Our target is a BrnT family toxin from the bacterial order Hyphomicrobiales. The site is largely helical, with neighbouring strands and loops, and mixes exposed hydrophobic side chains with mostly acidic charged ones.

Here is the target sequence: MEFEWDEAKRAEIYAKRGVDLLEAALIFENDVLEKEDTREHYGENRIIALGMVDGEVYIVVYTKRGGIYRLITAWKGGRRDREKYEKRKP

We start from this antibody Fv: VH: QITLKESGPTLVKPTQTLTLTCSFSGFSLDFGGMSVGWIRQPPGKALEWLALISSNDKKEHTTSLKTRLTISKDTSKNQVVLTMTNMDPVDTATYYCARFLRFRAFGLAFFRIWGQGTTVTVSS VL: ELVLTQPPSVSAAPGQKVTISCSGSSSNSGRLSISWYQQLPGTAPKLLIYDNIYRLSGIPDRFSGSKSGTSATLGITGLQTGDEADYYCGTYDSSLKGWVFGGGTELTVL

Co-folded model of the target and the binder:
Amino acid sequence: MEFEWDEAKRAEIYAKRGVDLLEAALIFENDVLEKEDTREHYGENRIIALGMVDGEVYIVVYTKRGGIYRLITAWKGGRRDREKYEKRKP
Amino acid sequence: QITLKESGPTLVKPTQTLTLTCSFSGFSLDFGGMSVGWIRQPPGKALEWLALISSNDKKEHTTSLKTRLTISKDTSKNQVVLTMTNMDPVDTATYYCARFLRFRAFGLAFFRIWGQGTTVTVSS
Amino acid sequence: ELVLTQPPSVSAAPGQKVTISCSGSSSNSGRLSISWYQQLPGTAPKLLIYDNIYRLSGIPDRFSGSKSGTSATLGITGLQTGDEADYYCGTYDSSLKGWVFGGGTELTVL
Repeated sequence: MEFEWDEAKRAEIYAKRGVDLLEAALIFENDVLEKEDTREHYGENRIIALGMVDGEVYIVVYTKRGGIYRLITAWKGGRRDREKYEKRKP
Repeated sequence: QITLKESGPTLVKPTQTLTLTCSFSGFSLDFGGMSVGWIRQPPGKALEWLALISSNDKKEHTTSLKTRLTISKDTSKNQVVLTMTNMDPVDTATYYCARFLRFRAFGLAFFRIWGQGTTVTVSS
Repeated sequence: ELVLTQPPSVSAAPGQKVTISCSGSSSNSGRLSISWYQQLPGTAPKLLIYDNIYRLSGIPDRFSGSKSGTSATLGITGLQTGDEADYYCGTYDSSLKGWVFGGGTELTVL
């Protein structure tokens, strides 16, 4: 699984939220809950993934492009996101 | 939660072969970009990288020890094995395994999670 | 061959700021992605900072990283006695297909 991202966007997210896109992308090592992002953008469909890294819940928005995951944005999940993740079917 | 633990003999005689096992949980070497590395530290000295093995079985070894080192994995057991031949008293060190992350496109890489280490003494 | 050079030791009083440098050789220094590791006495190293400036989740913001040219710097503000440790920088050298650590820096809090 390969990732790509916009470095300026990565830095902006880190500055505003204290979240690194690349650390958040580690959710894909384990179970994730995914859904389509119904908020439209130009081009490819966006996917919203909910997962966990070292006890922290992250939400990652990405698109797939030729076997590559293009990371768009990420943030830490809240209490409801953690509850949703913990109730997931294995 | 990601954990790694080193195991193997704590005492080895000169010329013998050392075999160390890194047992890990919380990640899989089937996932691309994932690697496990071995690092050692002689008493009172600096960290020295030894070897890396990636999910696609790519292997890298420090140049000075490359003929003495073998690294392999057993993905089904979540284990990585390091073998070092012809041990010498100067190889006395604490040996660490660590989860190595590499994001290929930009040479972005680091050791994210470390094991506790195992001390190996090489003595006649 | 890429070499990462660190000062052997630095010291400062509690509450003060200290910086630890990590200088790359000229042979492959243009695109260094430096990570910083703290090794408390008798323990395994732990990651603090990766990719020059990104702090690992859970690391206090008084630890910071920066990079200028071929040098990287770890900054520690509000020094505490619990910060006494060895600090290592490291990077991957894709041309050598191998990892390099700096020689380490011993921080003493006086």

Numbering runs sequentially along each chain rather than by an antibody scheme, and VH or VL marks a binder residue. Every structure and every effect on binding here is a computational prediction, not a measurement.

At the outset, VH meets target Phe3, Trp5, Leu22 and Leu26 with hydrophobic side chains, and target Glu23, Glu29 and Asp54 with arginines. VL covers target Arg10, Tyr14 and Asp20. We compare each round with the best design so far, which we call the reference.

## Round 1: VL 51, 54 and 57

We change VL aspartate 51 to tyrosine, tyrosine 54 to glutamate and serine 57 to lysine. This variant's predicted affinity seems far lower than the reference's. Before, VL Asp51 forms a salt bridge with target Arg10, and VL Tyr54 rests against target Arg10, Tyr14 and Asp20. Afterwards, the binder cannot be placed reliably, and we cannot single out one substitution. We keep the starting design.

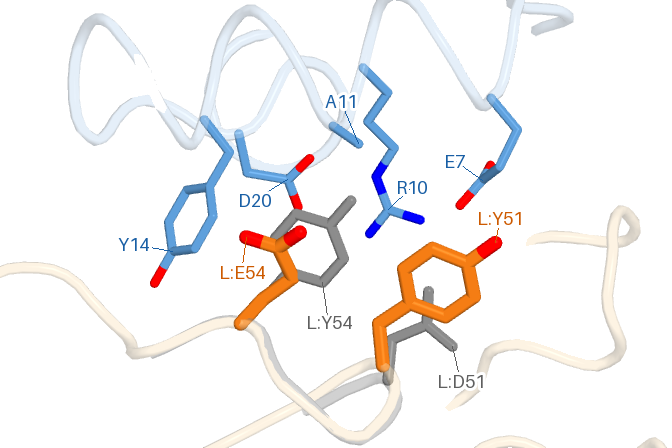
VL aspartate 51 to tyrosine and tyrosine 54 to glutamate, overlaid on the earlier pose, with old side chains gray, new ones orange, and target residues, including Arg10, Tyr14 and Asp20, blue. In every panel, a dashed line is a polar contact in that particular model; some don't hold up in repeat predictions, and the text doesn't count them.

## Round 2: VL 54

Following the substitution of VL tyrosine 54 to phenylalanine, the binder is predicted to bind more strongly. The ring still lies against target Arg10, Tyr14 and Asp20, while VH Phe106 leaves target Trp5. The hydroxyl looks dispensable, though the contacts do not explain the gain. This becomes the reference.

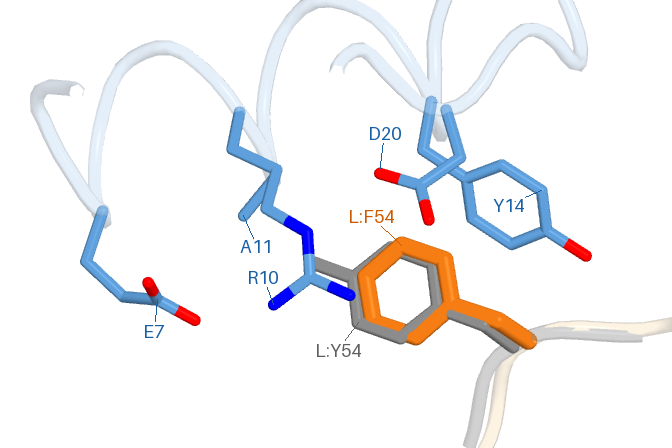
VL tyrosine 54 to phenylalanine, beside target Arg10, Tyr14 and Asp20.

## Round 3: VH 33

The VH glycine 33 to valine variant probably binds better, according to the prediction. Glycine makes no lasting contact from this spot in CDR-H1, whereas valine reaches target Phe3. Covering that aromatic ring with a small hydrophobic side chain plausibly explains the benefit. We carry the valine forward alongside VL Phe54.

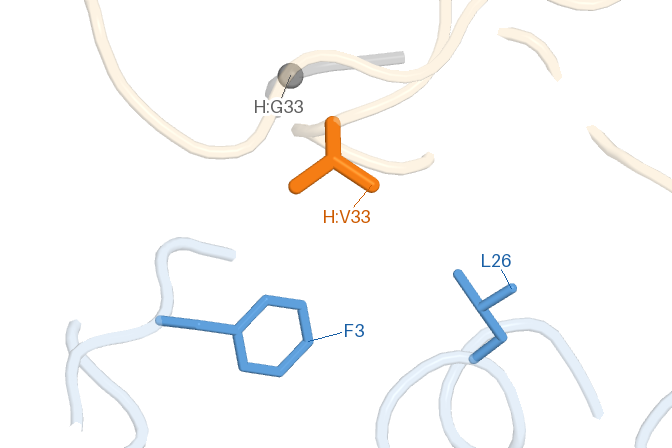
VH glycine 33 to valine, with target Phe3 and Leu26.

## Round 4: VH 112

Changing VH arginine 112 to glutamine may make the binder less potent than the reference, as modelled. This CDR-H3 arginine forms salt bridges with target Glu23 and Asp54 and leans on target Leu26. Neutral glutamine loses the bridges and only grazes the leucine. New contacts from VH Phe106 to target Trp5 and Glu7 apparently cannot compensate, so arginine stays.

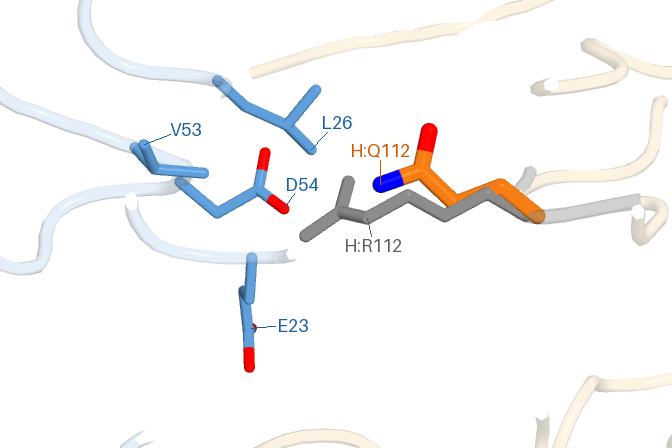
VH arginine 112 to glutamine, with target Glu23, Leu26 and Asp54.

## Round 5: VH 26

The binder bearing VH glycine 26 to serine is predicted to underperform the reference by a wide margin. Glycine only brushes target Asn30, and serine finds no stable partner. Yet the pose shifts, and VH Val33 comes off target Phe3. Glycine allows backbone shapes that other residues resist, so it may be setting the course of CDR-H1. We keep it.

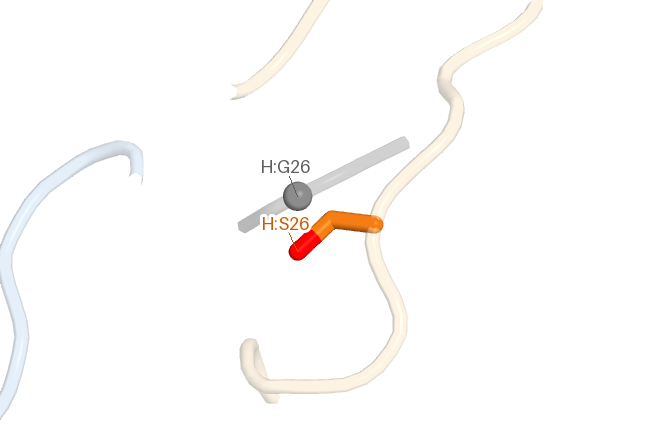
VH glycine 26 to serine, with the earlier binder overlaid on the variant's pose.

## Round 6: VH 101

For the binder carrying VH leucine 101 to arginine, the computed association is strongly disfavored relative to the reference. Arginine preserves this CDR-H3 position's contact with target Leu26 and even adds a salt bridge to target Glu29. Elsewhere, VH Phe106 gains target Trp5, but VH Val33 loses target Phe3. Perhaps a long, charged side chain disrupts this hydrophobic patch. Leucine stays.

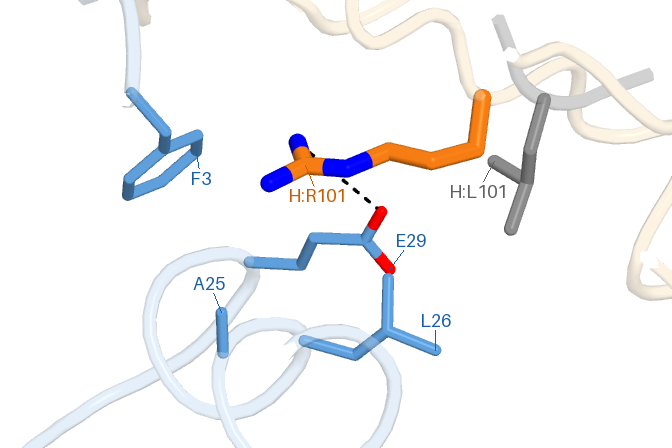
VH leucine 101 to arginine, among target Phe3, Leu26 and Glu29.

## Round 7: VH 104

With VH arginine 104 to serine, predicted affinity seems about the same as the reference's. This CDR-H3 position gives up its contact with target Trp5 and its salt bridge to target Glu7. However, VH Phe103 and Phe106 settle against that tryptophan, and the latter also reaches target Glu4, which may offset the loss. The reference is unchanged.

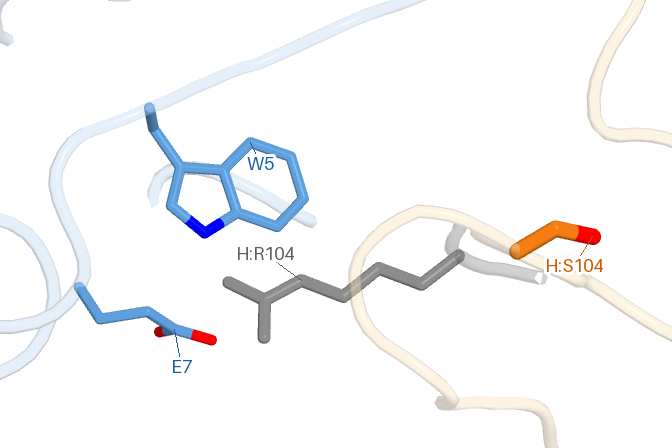
VH arginine 104 to serine, near target Trp5 and Glu7.

## Round 8: VL 51

After we change VL aspartate 51 to serine, the binder is expected to bind more weakly. Serine removes a negative charge close to target Glu7, but it also trades the salt bridge with target Arg10 for a hydrogen bond. The bridge appears to be worth more than that relief, even with VH Phe103 and Leu108 now touching target Trp5. We retain aspartate.

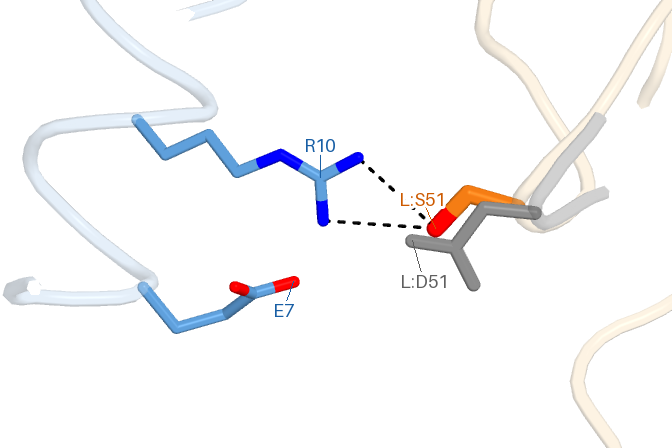
VL aspartate 51 to serine, with target Glu7 and Arg10.

## Round 9: VL 54

The VL phenylalanine 54 to valine variant probably binds worse, as computed. Valine still meets target Tyr14 and Asp20 but lets go of target Arg10. A short, branched side chain presumably cannot span the surface that a ring covers. Phenylalanine remains.

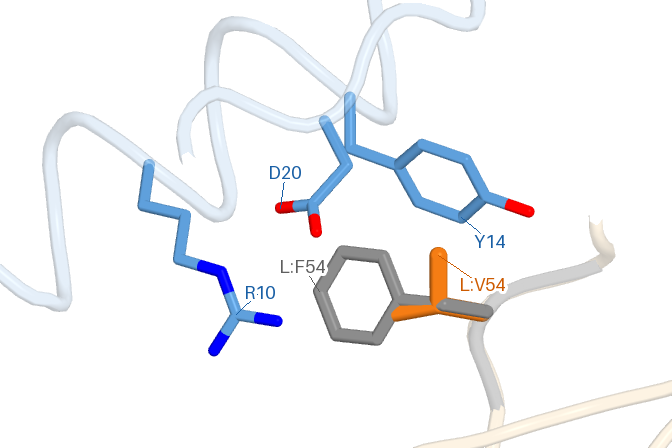
VL phenylalanine 54 to valine, beside target Arg10, Tyr14 and Asp20.

## Round 10: VL 50

Changing VL tyrosine 50 to arginine may leave the binder less potent than the reference, the prediction says. This framework tyrosine sits against target Asp20 and hydrogen-bonds to it. Arginine makes salt bridges with target Asp20 and Glu23 and touches target Leu22, but brings its charge near target Arg10. That repulsion, or the missing ring, may outweigh the new bridges. We keep tyrosine.

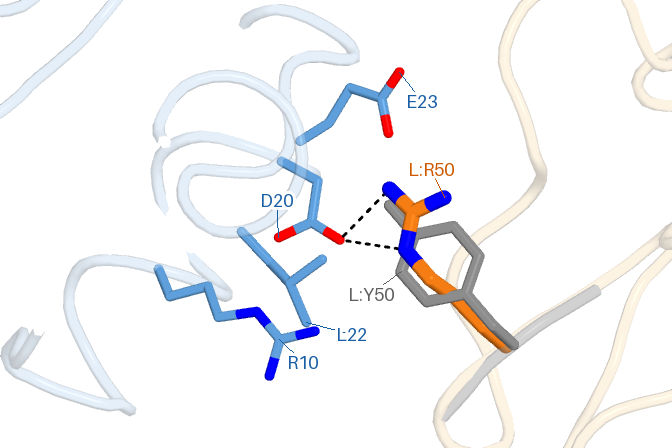
VL tyrosine 50 to arginine, among target Arg10, Asp20, Leu22 and Glu23.

## Round 11: VL 54

The binder bearing VL phenylalanine 54 to methionine falls short of the reference in predicted binding. Like valine, methionine holds target Tyr14 and Asp20 and loses target Arg10. Length alone seems insufficient, then: the target's arginine probably prefers a flat aromatic face. The reference stands.

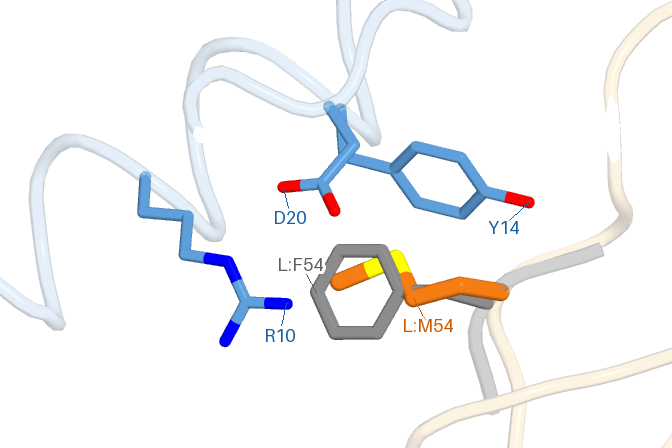
VL phenylalanine 54 to methionine, beside target Arg10, Tyr14 and Asp20.

## Round 12: VH 31, VL 54 and 56

For the binder carrying VH phenylalanine 31 to methionine, VL phenylalanine 54 to threonine and VL leucine 56 to phenylalanine, modelled association is heavily disfavored. In the reference, VH Phe31 nestles among target Met1, Phe3, Phe28 and Glu29. The variant docks differently, with neither VH Met31 nor VL Thr54 holding a contact, while VL Phe56 finds target Leu26. Losing both original rings may matter, but we cannot separate the substitutions, and we keep none.

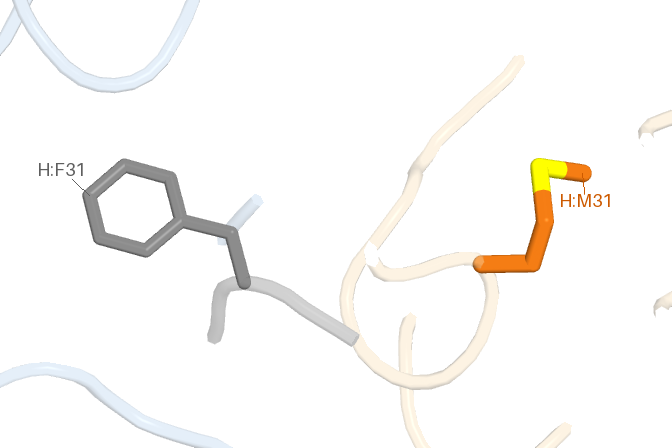
VH phenylalanine 31 to methionine, with the earlier binder overlaid on the variant's pose.

## Round 13: VL 55

With VL arginine 55 to isoleucine, computed affinity appears lower than the reference's. Both residues make a backbone hydrogen bond to target Tyr14, so the contacts leave this loss unexplained. Arginine stays.

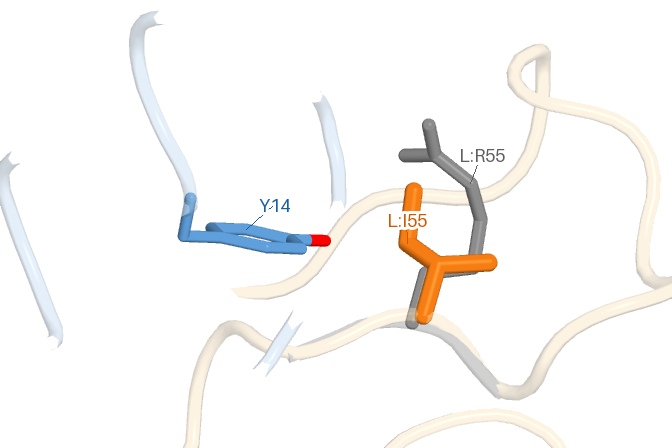
VL arginine 55 to isoleucine, next to target Tyr14.

## Round 14: VH 28

Following the substitution of VH serine 28 to histidine, the binder is predicted to bind about as strongly as before. A glancing contact with target Glu29 becomes a backbone hydrogen bond. Such a bond may merely replace one with water, for little net gain. We stay with serine.

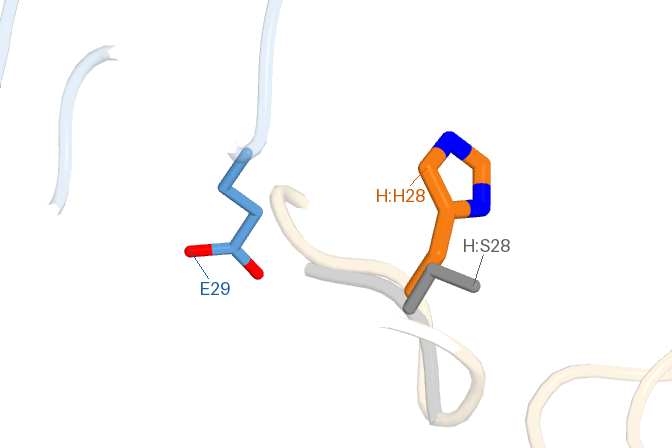
VH serine 28 to histidine, next to target Glu29.

## Round 15: VH 112

The VH arginine 112 to histidine variant likely binds worse, as modelled. Like glutamine, histidine loses the salt bridges to target Glu23 and Asp54 and scarcely reaches target Leu26. Added contacts from VH Phe103 and Phe106 around target Trp5 do not rescue it. Histidine is shorter and mostly neutral, suggesting that this position needs reach and positive charge. We retain arginine.

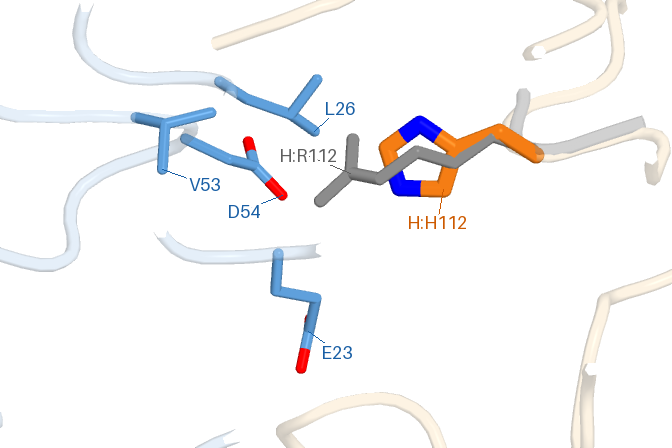
VH arginine 112 to histidine, with target Glu23, Leu26 and Asp54.

## Round 16: VH 32 and 34, VL 54

Together, VH glycine 32 to serine, VH methionine 34 to valine and VL phenylalanine 54 to tyrosine may make the binder more potent than the reference, by prediction. VH Ser32 hydrogen-bonds to the backbone of target Met1, which glycine only skims, and VH Leu108 gains target Trp5. VH Val34, like methionine, hardly meets target Glu29, and VL Tyr54 keeps phenylalanine's partners. The new contacts may help, but no substitution can be credited alone. We adopt all three.

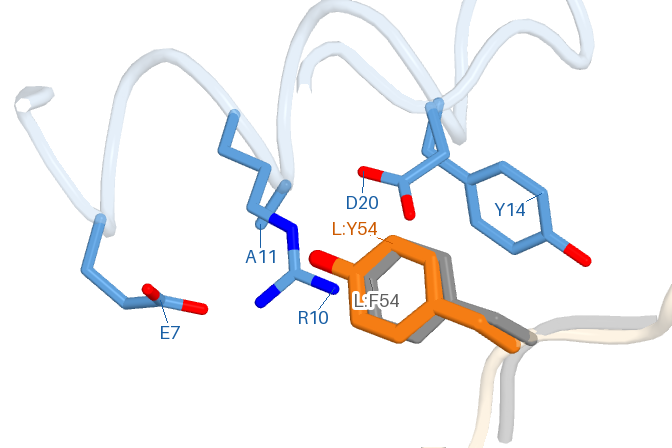
VL phenylalanine 54 to tyrosine, beside target Arg10, Tyr14 and Asp20.

## What this target wants

Round 16 gives the best design overall, predicted to bind far better than the start. It carries VH Ser32, Val33 and Val34, with VL back at its original sequence.

Here is that design: VH: QITLKESGPTLVKPTQTLTLTCSFSGFSLDFSVVSVGWIRQPPGKALEWLALISSNDKKEHTTSLKTRLTISKDTSKNQVVLTMTNMDPVDTATYYCARFLRFRAFGLAFFRIWGQGTTVTVSS VL: ELVLTQPPSVSAAPGQKVTISCSGSSSNSGRLSISWYQQLPGTAPKLLIYDNIYRLSGIPDRFSGSKSGTSATLGITGLQTGDEADYYCGTYDSSLKGWVFGGGTELTVL

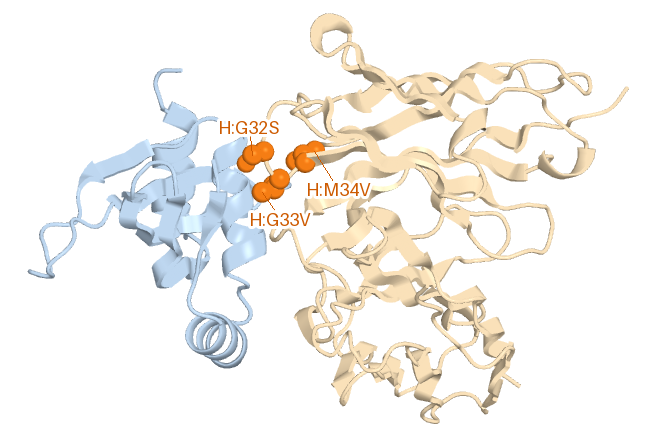
The whole final complex, with the target pale blue, the binder pale orange, and side chains that differ from the start as orange spheres.

The predictions favor hydrophobic cover for target Phe3, Trp5, Leu22 and Leu26, supplied by VH Phe31, Val33, Leu101, Phe103 and Leu108. Around it sit matched charges: VH Arg112 with target Glu23 and Asp54, VL Asp51 with target Arg10, and VH Arg99, which we never vary, with target Glu29.

They also favor an aromatic ring at VL 54, across target Arg10, Tyr14 and Asp20. Phenylalanine wins the direct comparison, although the best design has tyrosine. VL Tyr50, VL Arg55 and VH Gly26 each beat the one alternative tried, while VH 28 and VH 104 each tolerate a change.

What the predictions discourage is neutralizing VH Arg112 or VL Asp51, removing the ring at VL 54, or putting arginine at VH 101 or VL 50, where even new salt bridges come with weaker modelled binding.